The binder covers a mostly greasy patch on the helices of acyl carrier protein from Legionella oakridgensis, built around Phe37, Leu40, Phe41 and Ile56. Charge rings that patch: Asp38, Glu45 and Glu53 are acidic, while Lys50 sits in a neighbouring loop, Asn48 to Ser52, that the binder also grips. Proteins of this family carry growing fatty acyl chains between enzymes.

The target sequence is: MKEKVLTIIQDVSKISHEKIDINKDLVEQGIDSLDMFDILFKLQEEFNIKISEESIANNEWTSISKIISQLNKLH

The binder is an antibody Fv, numbered here straight along each chain, not by an antibody scheme. The starting VH and VL are: VH: EVQLVQSGAEVKKPGESLRISCKGSGYTFTSYWIEWVRQMPGKGLEWMGDINTYNSNTNYSPSFQGHVTISADKSISTAYLQWSSLKASDTAMYYCARIGKGTGPAFAYWGQGTLVTVSS VL: DIVMTQTPLSLPVTPGEPASISCKSSQSLLYSGYSNYYPTWYLQKPGQSPQLLIYWKNNRASGVPDRFSGSGSGTDFTLKISRVEAEDVGVYYCQNPLLDRYTFGQGTKLEIK

Predicted complex (target, then binder):
């Protein structure tokens, strides 16, 4: 799970995942809003899930640690 | 080739039950959600809800929550849309759809539609 | 819910002329930090199921001619047909691709006059 998430983030953003703090918001680390949507769409496809508008509005997908926490609940 | 093949047209009376089907072929059925879309006569498209075909988890549009049931039988690669008691206002074309690989949430594949007519 | 508003609702076009269909979302995103999205576009030809035309980041779907293109940003988006052909008649829909609710615009009926 974690490796797939990191691969998706690196593939979309072109930022090595080793340079990304897992607890900080991705948008604070050079990942723009278009990259964030690309990441969310790829997570939906990779893990066969639906990401609710509510969870996005509640900032539940904004860091690597939050993404992994959400995937553990939904997967 | 990915195909979604729906059951044939239905003519029903108010109060009757109905289940229509959508059979997926040409792909791994359990790898994609099935979407349901209503089109009332002369009107636009309305998303109704969807189902995870692997575990049967469902989402419903608020407008359709409690009015229809979405289900699937993965052993025969088929999703269903069901009413326990039809109303005249359920007269519509019903489509199933699936997202495309790598398209994000875009509905790349559509069934041919099932026309449901409910009249007294 | 995000409302997708299409204009015009009816679009008569002379063959060979360009056509342009507007789609406006009622808001860009549900939370801060995300300001843009790209609607999905469909064509429903008379008597047929909808077919995908344009998806995320204005990509054309497989088999869609290059006379179809998407553009726009923020909340204002456009589907353009550079030269309308008779086979392009039908109803065009935009769709919100970012939410688990998948709301559609009202549709734009393109007709040959």
């Amino acid at each position: 799970m974690k490796e797939k998430v990191l691969t998706i983030i690196q593939d979309v953003s072109k930022i090595s995942h080793e340079k990304i703090d897992i607890n900080k918001d991705l948008v604070e680390q050079g990942i723009d809003s278009l990259d964030m949507f690309d990441i969310l769409f790829k997570l939906q496809e990779e893990f066969n899930i639906k990401i609710s508008e509510e969870s996005i509005a509640n900032n539940e997908w904004t860091s690597i640690s939050k993404i992994i926490s959400q995937l553990n609940k939904l997967h | 080739e990915v195909q979604l093949v729906q059951s044939g047209a239905e003519v029903k009376k108010p109060g009757e039950s109905l289940r229509i089907s959508c059979k997926g072929s040409g792909y791994t059925f359990t790898s994609y959600w099935i979407e349901w879309v209503r089109q009332m006569p002369g009107k636009g498209l309305e998303w109704m809800g969807d189902i995870n075909t692997y575990n049967s988890n469902t989402n419903y549009s608020p407008s359709f929550q409690g009015h229809v049931t979405i289900s699937a039988d993965k052993s025969i690669s088929t999703a269903y849309l069901q009413w326990s008691s039809l109303k005249a206002s359920d007269t519509a074309m019903y489509y199933c759809a699936r997202i495309g690989k790598g398209t994000g949430p875009a509905f790349a594949y559509w069934g041919q539609g099932t026309l449901v007519t409910v009249s007294s | 819910d995000i409302v997708m508003t299409q204009t015009p609702l009816s679009l008569p076009v002379t063959p060979g002329e360009p056509a342009s269909i507007s789609c406006k979302s009622s808001q860009s995103l549900l939370y801060s930090g995300y300001s843009n999205y790209y609607p999905t576009w469909y064509l429903q030809k008379p008597g047929q199921s909808p077919q995908l035309l344009i998806y995320w980041k204005n990509n054309r779907a497989s088999g869609v001619p290059d006379r179809f293109s998407g553009s726009g940003s923020g909340t204002d988006f456009t589907l353009k047909i550079s030269r309308v052909e008779a086979e392009d008649v039908g109803v065009y829909y935009c769709q919100n691709p970012l939410l688990d609710r998948y709301t559609f615009g009202q549709g734009t009926k393109l007709e040959i006059k």

In that starting design, VH mostly held the loop: Trp33 lay against Asn48, Ile49 and Lys50, and Glu35 and Asp50 both formed salt bridges with Lys50. VL covered the helices with Tyr34, Trp56 and Leu98, while its Lys57 paired with Asp38. Structures and outcomes alike come from a prediction model, not from measurements, so real binding may differ.

The first variant carried Leu99Lys in VL. Leu99 is in CDR-L3 and rested against target Glu53. The variant was predicted to bind far worse than the starting design, which remained the baseline. The model could not settle on a reliable placement, so there are no new contacts to interpret. A lysine might have been expected to pair with Glu53, but it also puts a charge where a greasy side chain had been, which probably suits the nearby Phe41 and Ile51 poorly.

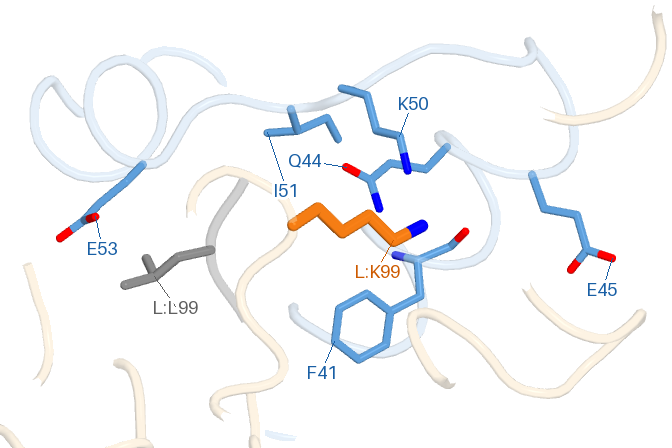
VL Leu99Lys laid onto the earlier design's pose, with the old side chain gray, the new one orange and target residues including Phe41, Ile51 and Glu53 blue. The close-ups each come from a single predicted structure, whose polar contacts are dashed; the description keeps to bonds found in a majority of the models.

The next variant paired Lys101Asn in VH with Arg101Asn in VL. VH Lys101, in CDR-H3, only grazed target Glu45; VL Arg101, in CDR-L3, lay along Glu53. Predicted binding was weaker, and the baseline stayed put. VH Asn101 still grazed Glu45, whereas VL Asn101 had no lasting contact with the target. Both mutations removed a positive charge facing an acidic residue, a plausible cost, but this pair can't say which loss mattered.

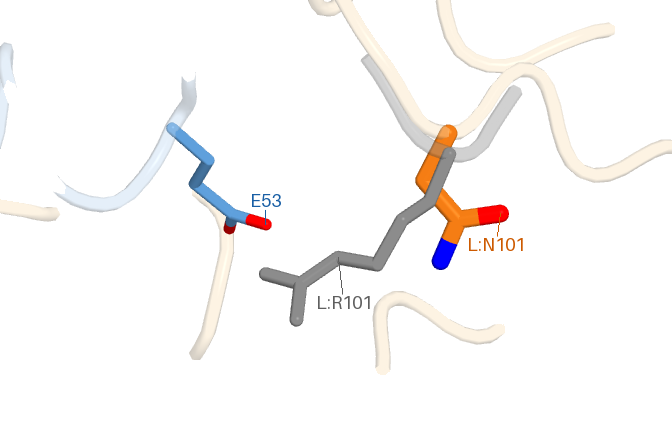
VL Arg101Asn beside target Glu53.

Then came Pro105Ser in VH. Pro105, in CDR-H3, sat against target Phe41. This variant scored above the starting design and became the new baseline. Ser105 formed a hydrogen bond to Gln44, and VL Tyr34 picked up contacts with Leu40 and Ile56, although VH Trp33 lost its packing against Asn48. Serine is both smaller and more polar than proline; either property could have helped, and this result doesn't separate them.

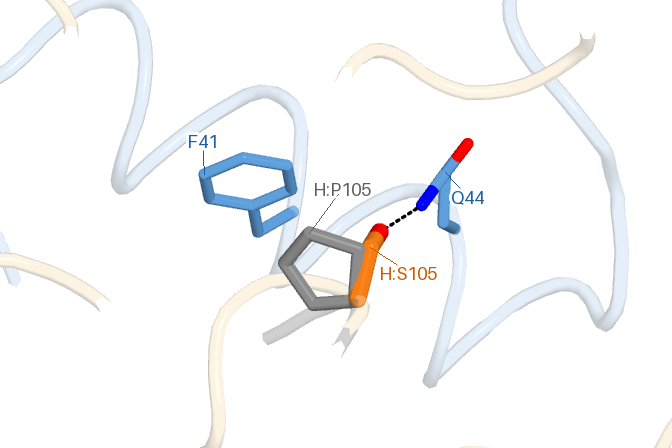
VH Pro105Ser near target Phe41 and Gln44.

On that baseline, Tyr34Phe was tried in VL. Tyr34, in CDR-L1, nestled among Met36, Phe37, Leu40 and Ile56 of the target. The prediction hardly moved, so the mutation was not carried forward. Phe34 kept the same neighbours, and VL Tyr38 gained a contact with Leu34. The likely reading is that the aromatic ring does the work here and the hydroxyl adds little.

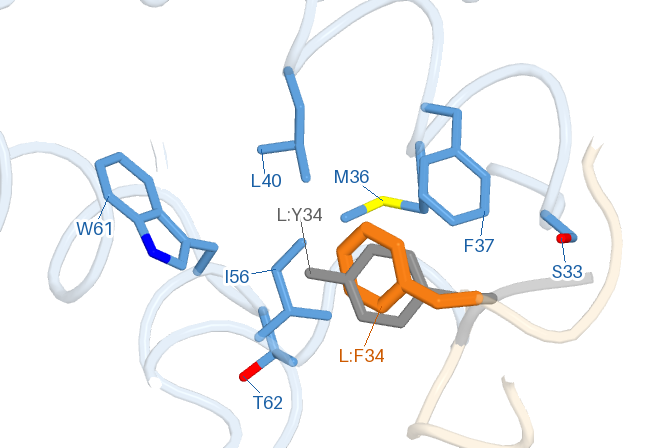
VL Tyr34Phe among target residues including Met36, Phe37, Leu40 and Ile56.

Asp100Arg in VL followed. Asp100, in CDR-L3, touched target Ser52, and its side chain hydrogen-bonded to the backbone of Glu53. The variant was predicted to bind far worse, leaving the baseline unchanged. Again the model gave no trustworthy placement, so the new contacts are unknown. Arginine is much larger than aspartate and reverses its charge, so it probably couldn't stand in for it in this tight spot.

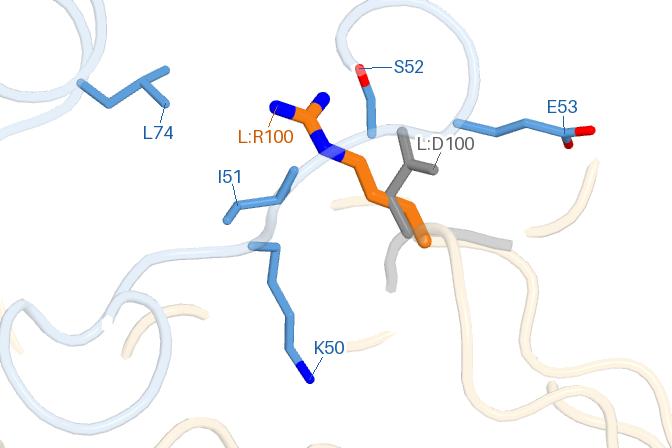
VL Asp100Arg near target residues including Ser52 and Glu53.

The following variant combined Leu29Tyr and Leu99Phe, both in VL. Leu29, in CDR-L1, made only slight contact with target Phe37, while Leu99 now lay against Phe41, Gln44 and Ile51. Predicted binding was stronger than the baseline's, and both mutations were kept. Tyr29 had no steady contact with the target. Phe99 held the old contacts and added Phe37, Leu40 and Ile56. A larger aromatic side chain suits that greasy surface, so Phe99 is the likelier contributor, but the two mutations were never tested apart.

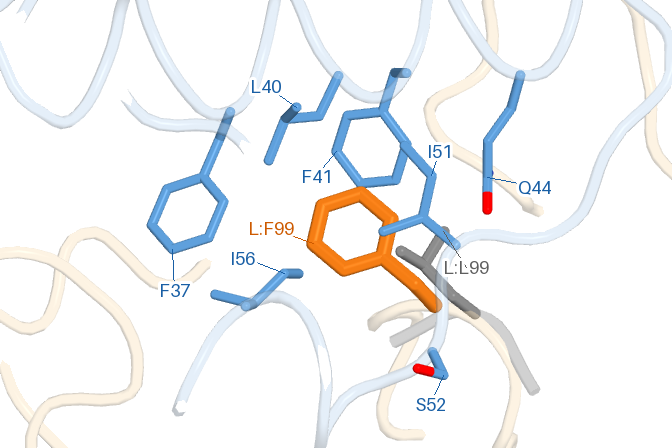
VL Leu99Phe against target residues including Phe37, Leu40, Phe41 and Ile56.

Next up was Ser31Asp in VH. Ser31, in CDR-H1, sat at the edge of the interface, just brushing target Asn48. The variant scored level with the baseline, which was retained. Asp31 brushed Asn48 in the same way. With so little contact before or after, the added charge probably had little to act on.

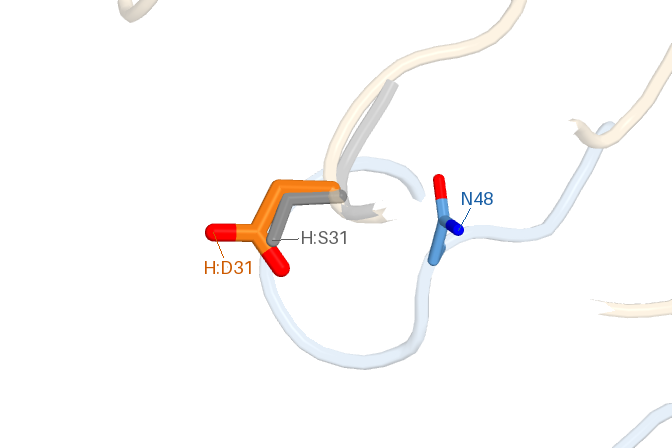
VH Ser31Asp near target Asn48.

Another double variant joined Ile99Asp in VH to Asn36Phe in VL. Ile99, in CDR-H3, had slight contact with target Lys50; Asn36, in CDR-L1, hydrogen-bonded to Ser33 and touched Leu34 and Phe37. It scored far below the baseline, so neither mutation was kept. Asp99 lost touch with the target, and Phe36 kept only Leu34. Elsewhere, VH Asp50 lost its salt bridge with Lys50 and VH Thr30 its backbone hydrogen bond to Asn48. Those losses fit a weakened grip on the loop, but the blame can't be divided between the mutations.

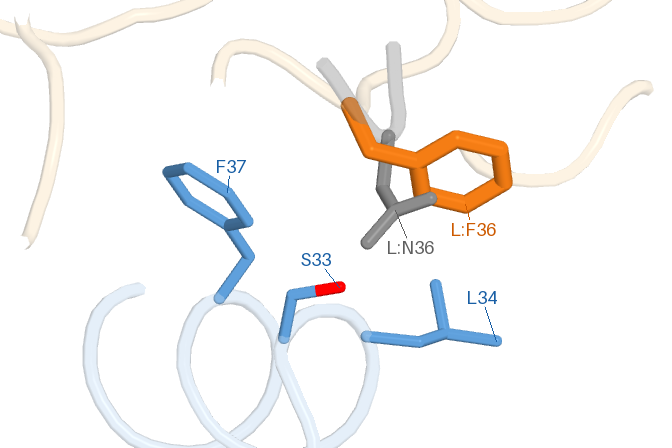
VL Asn36Phe near target Ser33, Leu34 and Phe37.

Lys57Ser in VL came next. Lys57, in CDR-L2, lay over target Leu34 and formed a salt bridge with Asp38. Predicted binding was weaker, and the baseline was left as it was. Ser57 just grazed Leu34 and had no contact with Asp38. Serine is short and uncharged, so losing the salt bridge is the simplest explanation.

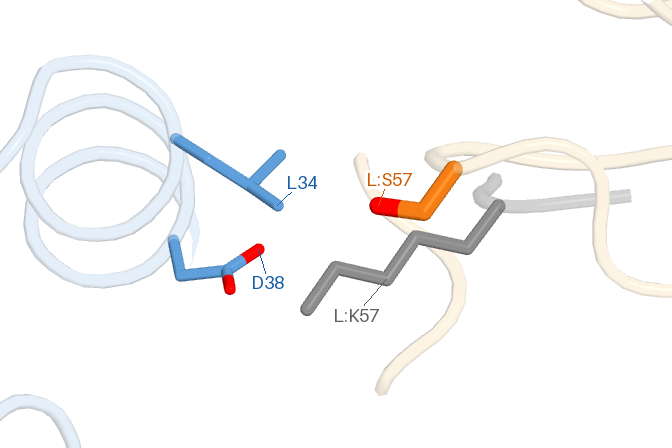
VL Lys57Ser near target Leu34 and Asp38.

Lys101Asn in VH was then tried by itself. Lys101 still only skimmed target Glu45. The variant was predicted to bind worse than the baseline, so lysine stayed. Asn101 skimmed Glu45 too, while hydrogen bonds from VH Trp33 to Asn48 and from VH Ser105 to Gln44 disappeared. Losing a positive charge near an acidic residue may explain part of it, though the direct contacts at this position scarcely changed.

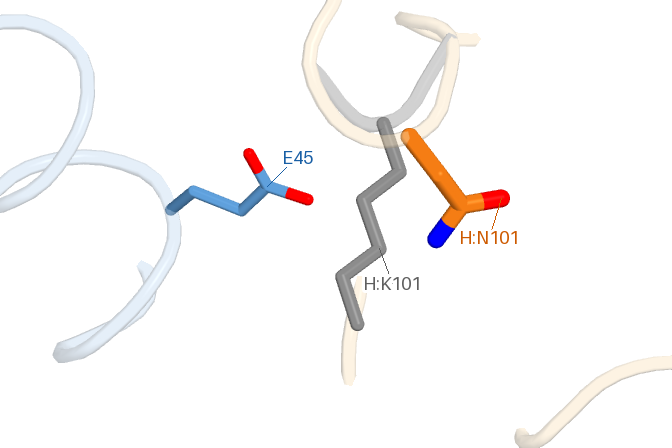
VH Lys101Asn near target Glu45.

Leu98Gly in VL removed a whole side chain. Leu98, in CDR-L3, had rested on target Phe37 and Phe41. Even so, the variant was predicted to bind better, and it became the new baseline. Gly98 made only light contact with Phe41 and Glu53, but VL Phe99 gained a backbone hydrogen bond to Glu53, VL Arg101 reached Glu53, and VL Tyr34 packed against Phe37. Glycine is small and flexible, which may have let the loop settle more closely. The Trp33 and Ser105 hydrogen bonds missing from the previous variant were missing here too, so their loss alone doesn't predict a poor result.

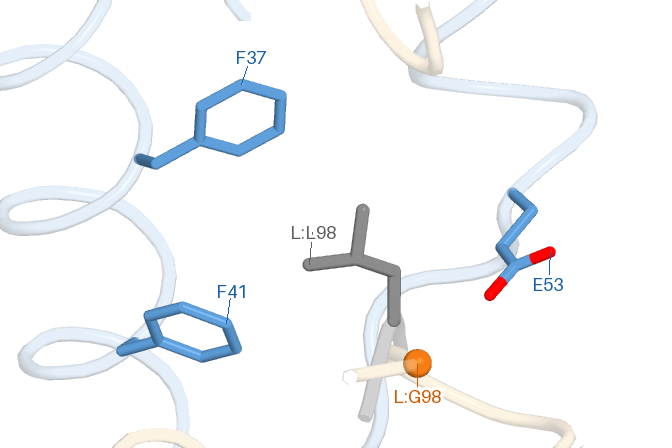
VL Leu98Gly near target Phe37, Phe41 and Glu53.

Ser105His in VH was next combined with Lys57Arg in VL. Ser105 now lay against target Phe41, and Lys57 still covered Leu34 and paired with Asp38. The variant was predicted to bind far worse, and the baseline held. On paper little was lost: His105 still met Phe41, and Arg57 kept its old partners while adding a salt bridge with Asp35 and a hydrogen bond to the backbone of Leu34. The contacts don't explain the drop. Both new side chains are bulkier, which may have strained the fit, but neither was tested alone.

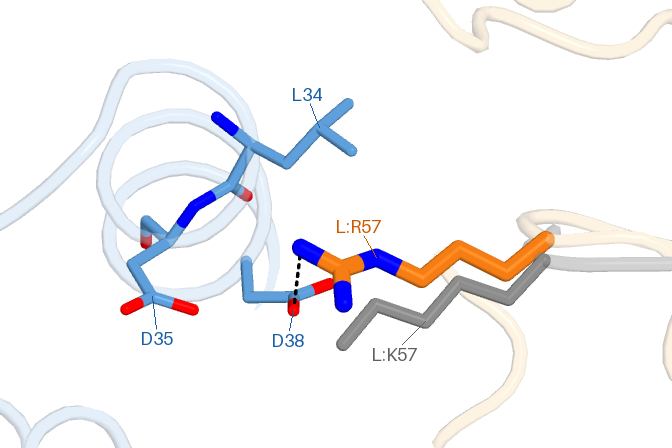
VL Lys57Arg near target Leu34, Asp35 and Asp38.

Tyr38Arg in VL changed a CDR-L1 residue that leaned on target Leu34. Predicted binding was essentially unchanged, so tyrosine was retained. Arg38 had no steady contact with the target; VL Asn36 gained a hydrogen bond to Ser33, while VL Tyr34 let go of that residue. The Leu34 contact from this position seems to have been dispensable.

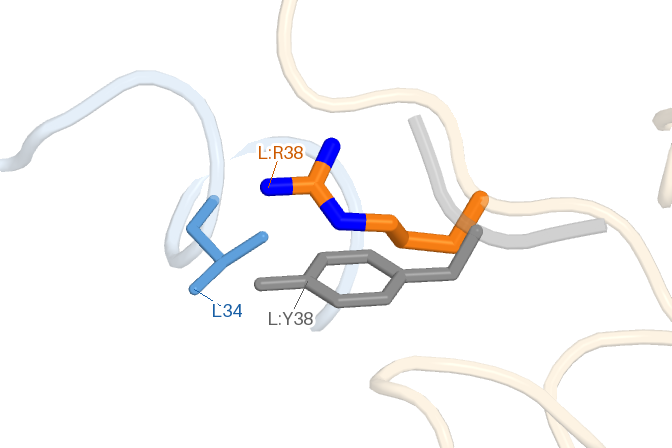
VL Tyr38Arg near target Leu34.

Asn36Asp in VL swapped a neutral side chain for a charged one of similar size. Asn36 was by then only lightly touching target Leu34. The result was on a par with the baseline, which carried on unaltered. Asp36 touched Leu34 just as lightly, though VL Tyr34 lost its packing against Phe37. Such a marginal contact probably left the new charge little influence.

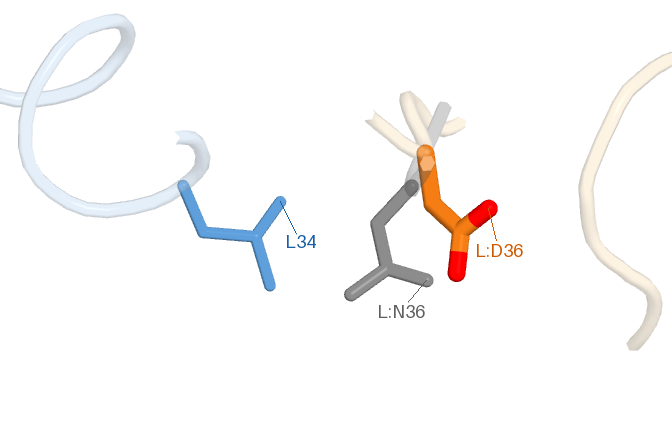
VL Asn36Asp near target Leu34.

Tyr32Met in VH altered a CDR-H1 residue at the margin of target Asn48. The variant scored about the same as the baseline, and Tyr32 stayed. Met32 had the same faint contact, and VL Phe99 additionally touched Glu53. An aromatic ring doesn't appear to be needed at this edge.

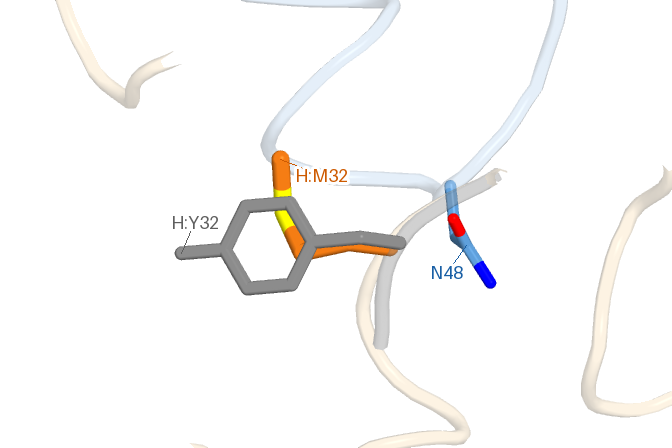
VH Tyr32Met near target Asn48.

A further pair put Asp50Tyr in VH and Lys57Met in VL. Asp50, in CDR-H2, formed a salt bridge with target Lys50; Lys57 did the same with Asp38 and also covered Leu34. Predicted binding was weaker than the baseline's, so both originals stayed. Tyr50 still lay against Lys50 and Met57 against Leu34, but both salt bridges were gone. Replacing charged partners with uncharged side chains is a reasonable explanation for the pair, without saying how much each contributed.

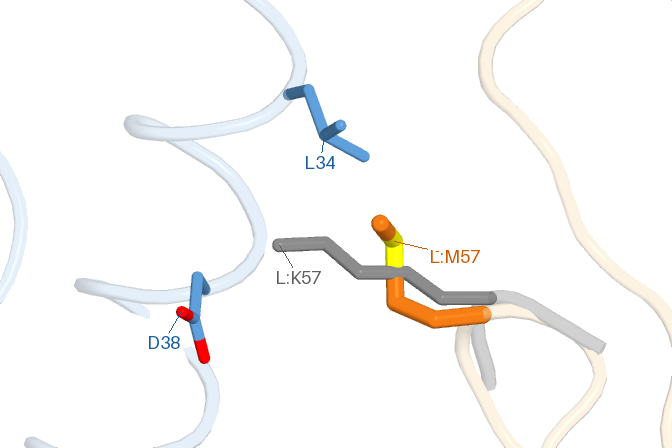
VL Lys57Met near target Leu34 and Asp38.

Asn59Asp in VH tested a CDR-H2 residue with a glancing contact to target Lys50. There was no real change in the prediction, and the baseline stood. Asp59 made the same glancing contact, and VL Phe99 also met Glu53. A negative charge near Lys50 sounds attractive, but without closer contact it probably adds little.

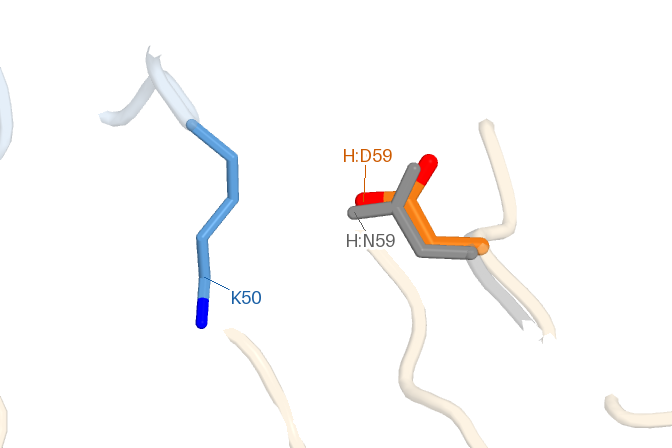
VH Asn59Asp near target Lys50.

Ser105Ala in VH revisited the residue resting on target Phe41. The variant matched the baseline, so Ser105 was kept. Ala105 also rested on Phe41, while VL Lys57 lost its packing against Leu34. The serine hydroxyl therefore seems unnecessary in this setting, and a small side chain appears to be enough.

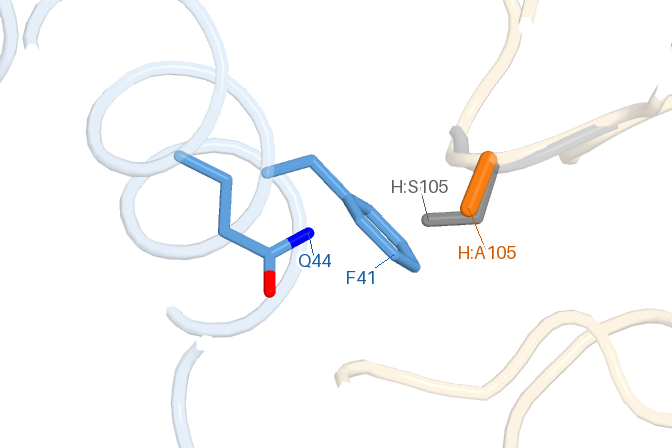
VH Ser105Ala near target Phe41 and Gln44.

The best design overall was therefore the baseline set by Leu98Gly, which combines VH Pro105Ser with VL Leu29Tyr, Leu98Gly and Leu99Phe. It was predicted to bind far better than the starting design. Its VH and VL are: VH: EVQLVQSGAEVKKPGESLRISCKGSGYTFTSYWIEWVRQMPGKGLEWMGDINTYNSNTNYSPSFQGHVTISADKSISTAYLQWSSLKASDTAMYYCARIGKGTGSAFAYWGQGTLVTVSS VL: DIVMTQTPLSLPVTPGEPASISCKSSQSYLYSGYSNYYPTWYLQKPGQSPQLLIYWKNNRASGVPDRFSGSGSGTDFTLKISRVEAEDVGVYYCQNPGFDRYTFGQGTKLEIK

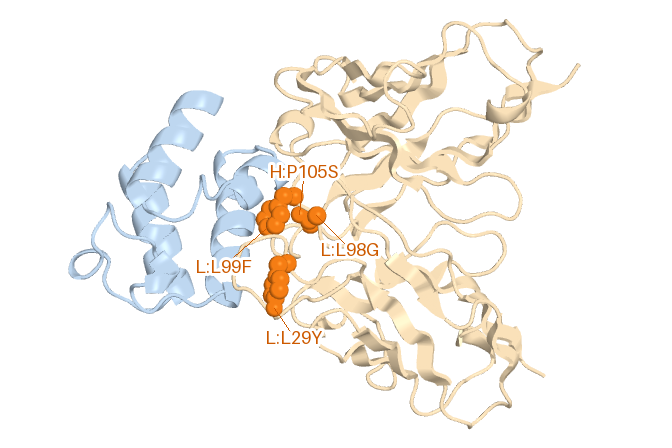
The whole final complex, with the target pale blue, the binder pale orange and the side chains that differ from the start shown as orange spheres.

So what does this target want from a binder? The predictions favor a greasy, aromatic centre with well-placed charges around it. At VL 99, phenylalanine looks well suited to the Phe37, Phe41 and Ile56 surface, though it arrived together with Tyr29, and lysine there fared very badly. VL 34 wants an aromatic ring, with or without the hydroxyl. Beside them, glycine at VL 98 did better than leucine, so filling every gap isn't the goal.

For charge, keep VL Lys57 opposite Asp38 and VH Lys101 near Glu45. VH Asp50 opposite Lys50 also looks worth keeping, though it was only changed alongside VL Lys57. Keep VL Asp100 as well, and avoid arginine there. At VH 105, serine did better than proline and alanine matched serine, so small is a sensible choice; histidine failed only in a pair. VH 31, 32 and 59 and VL 38 tolerated the single changes tried, as VL 36 did aspartate, so they look like poor places to seek large gains.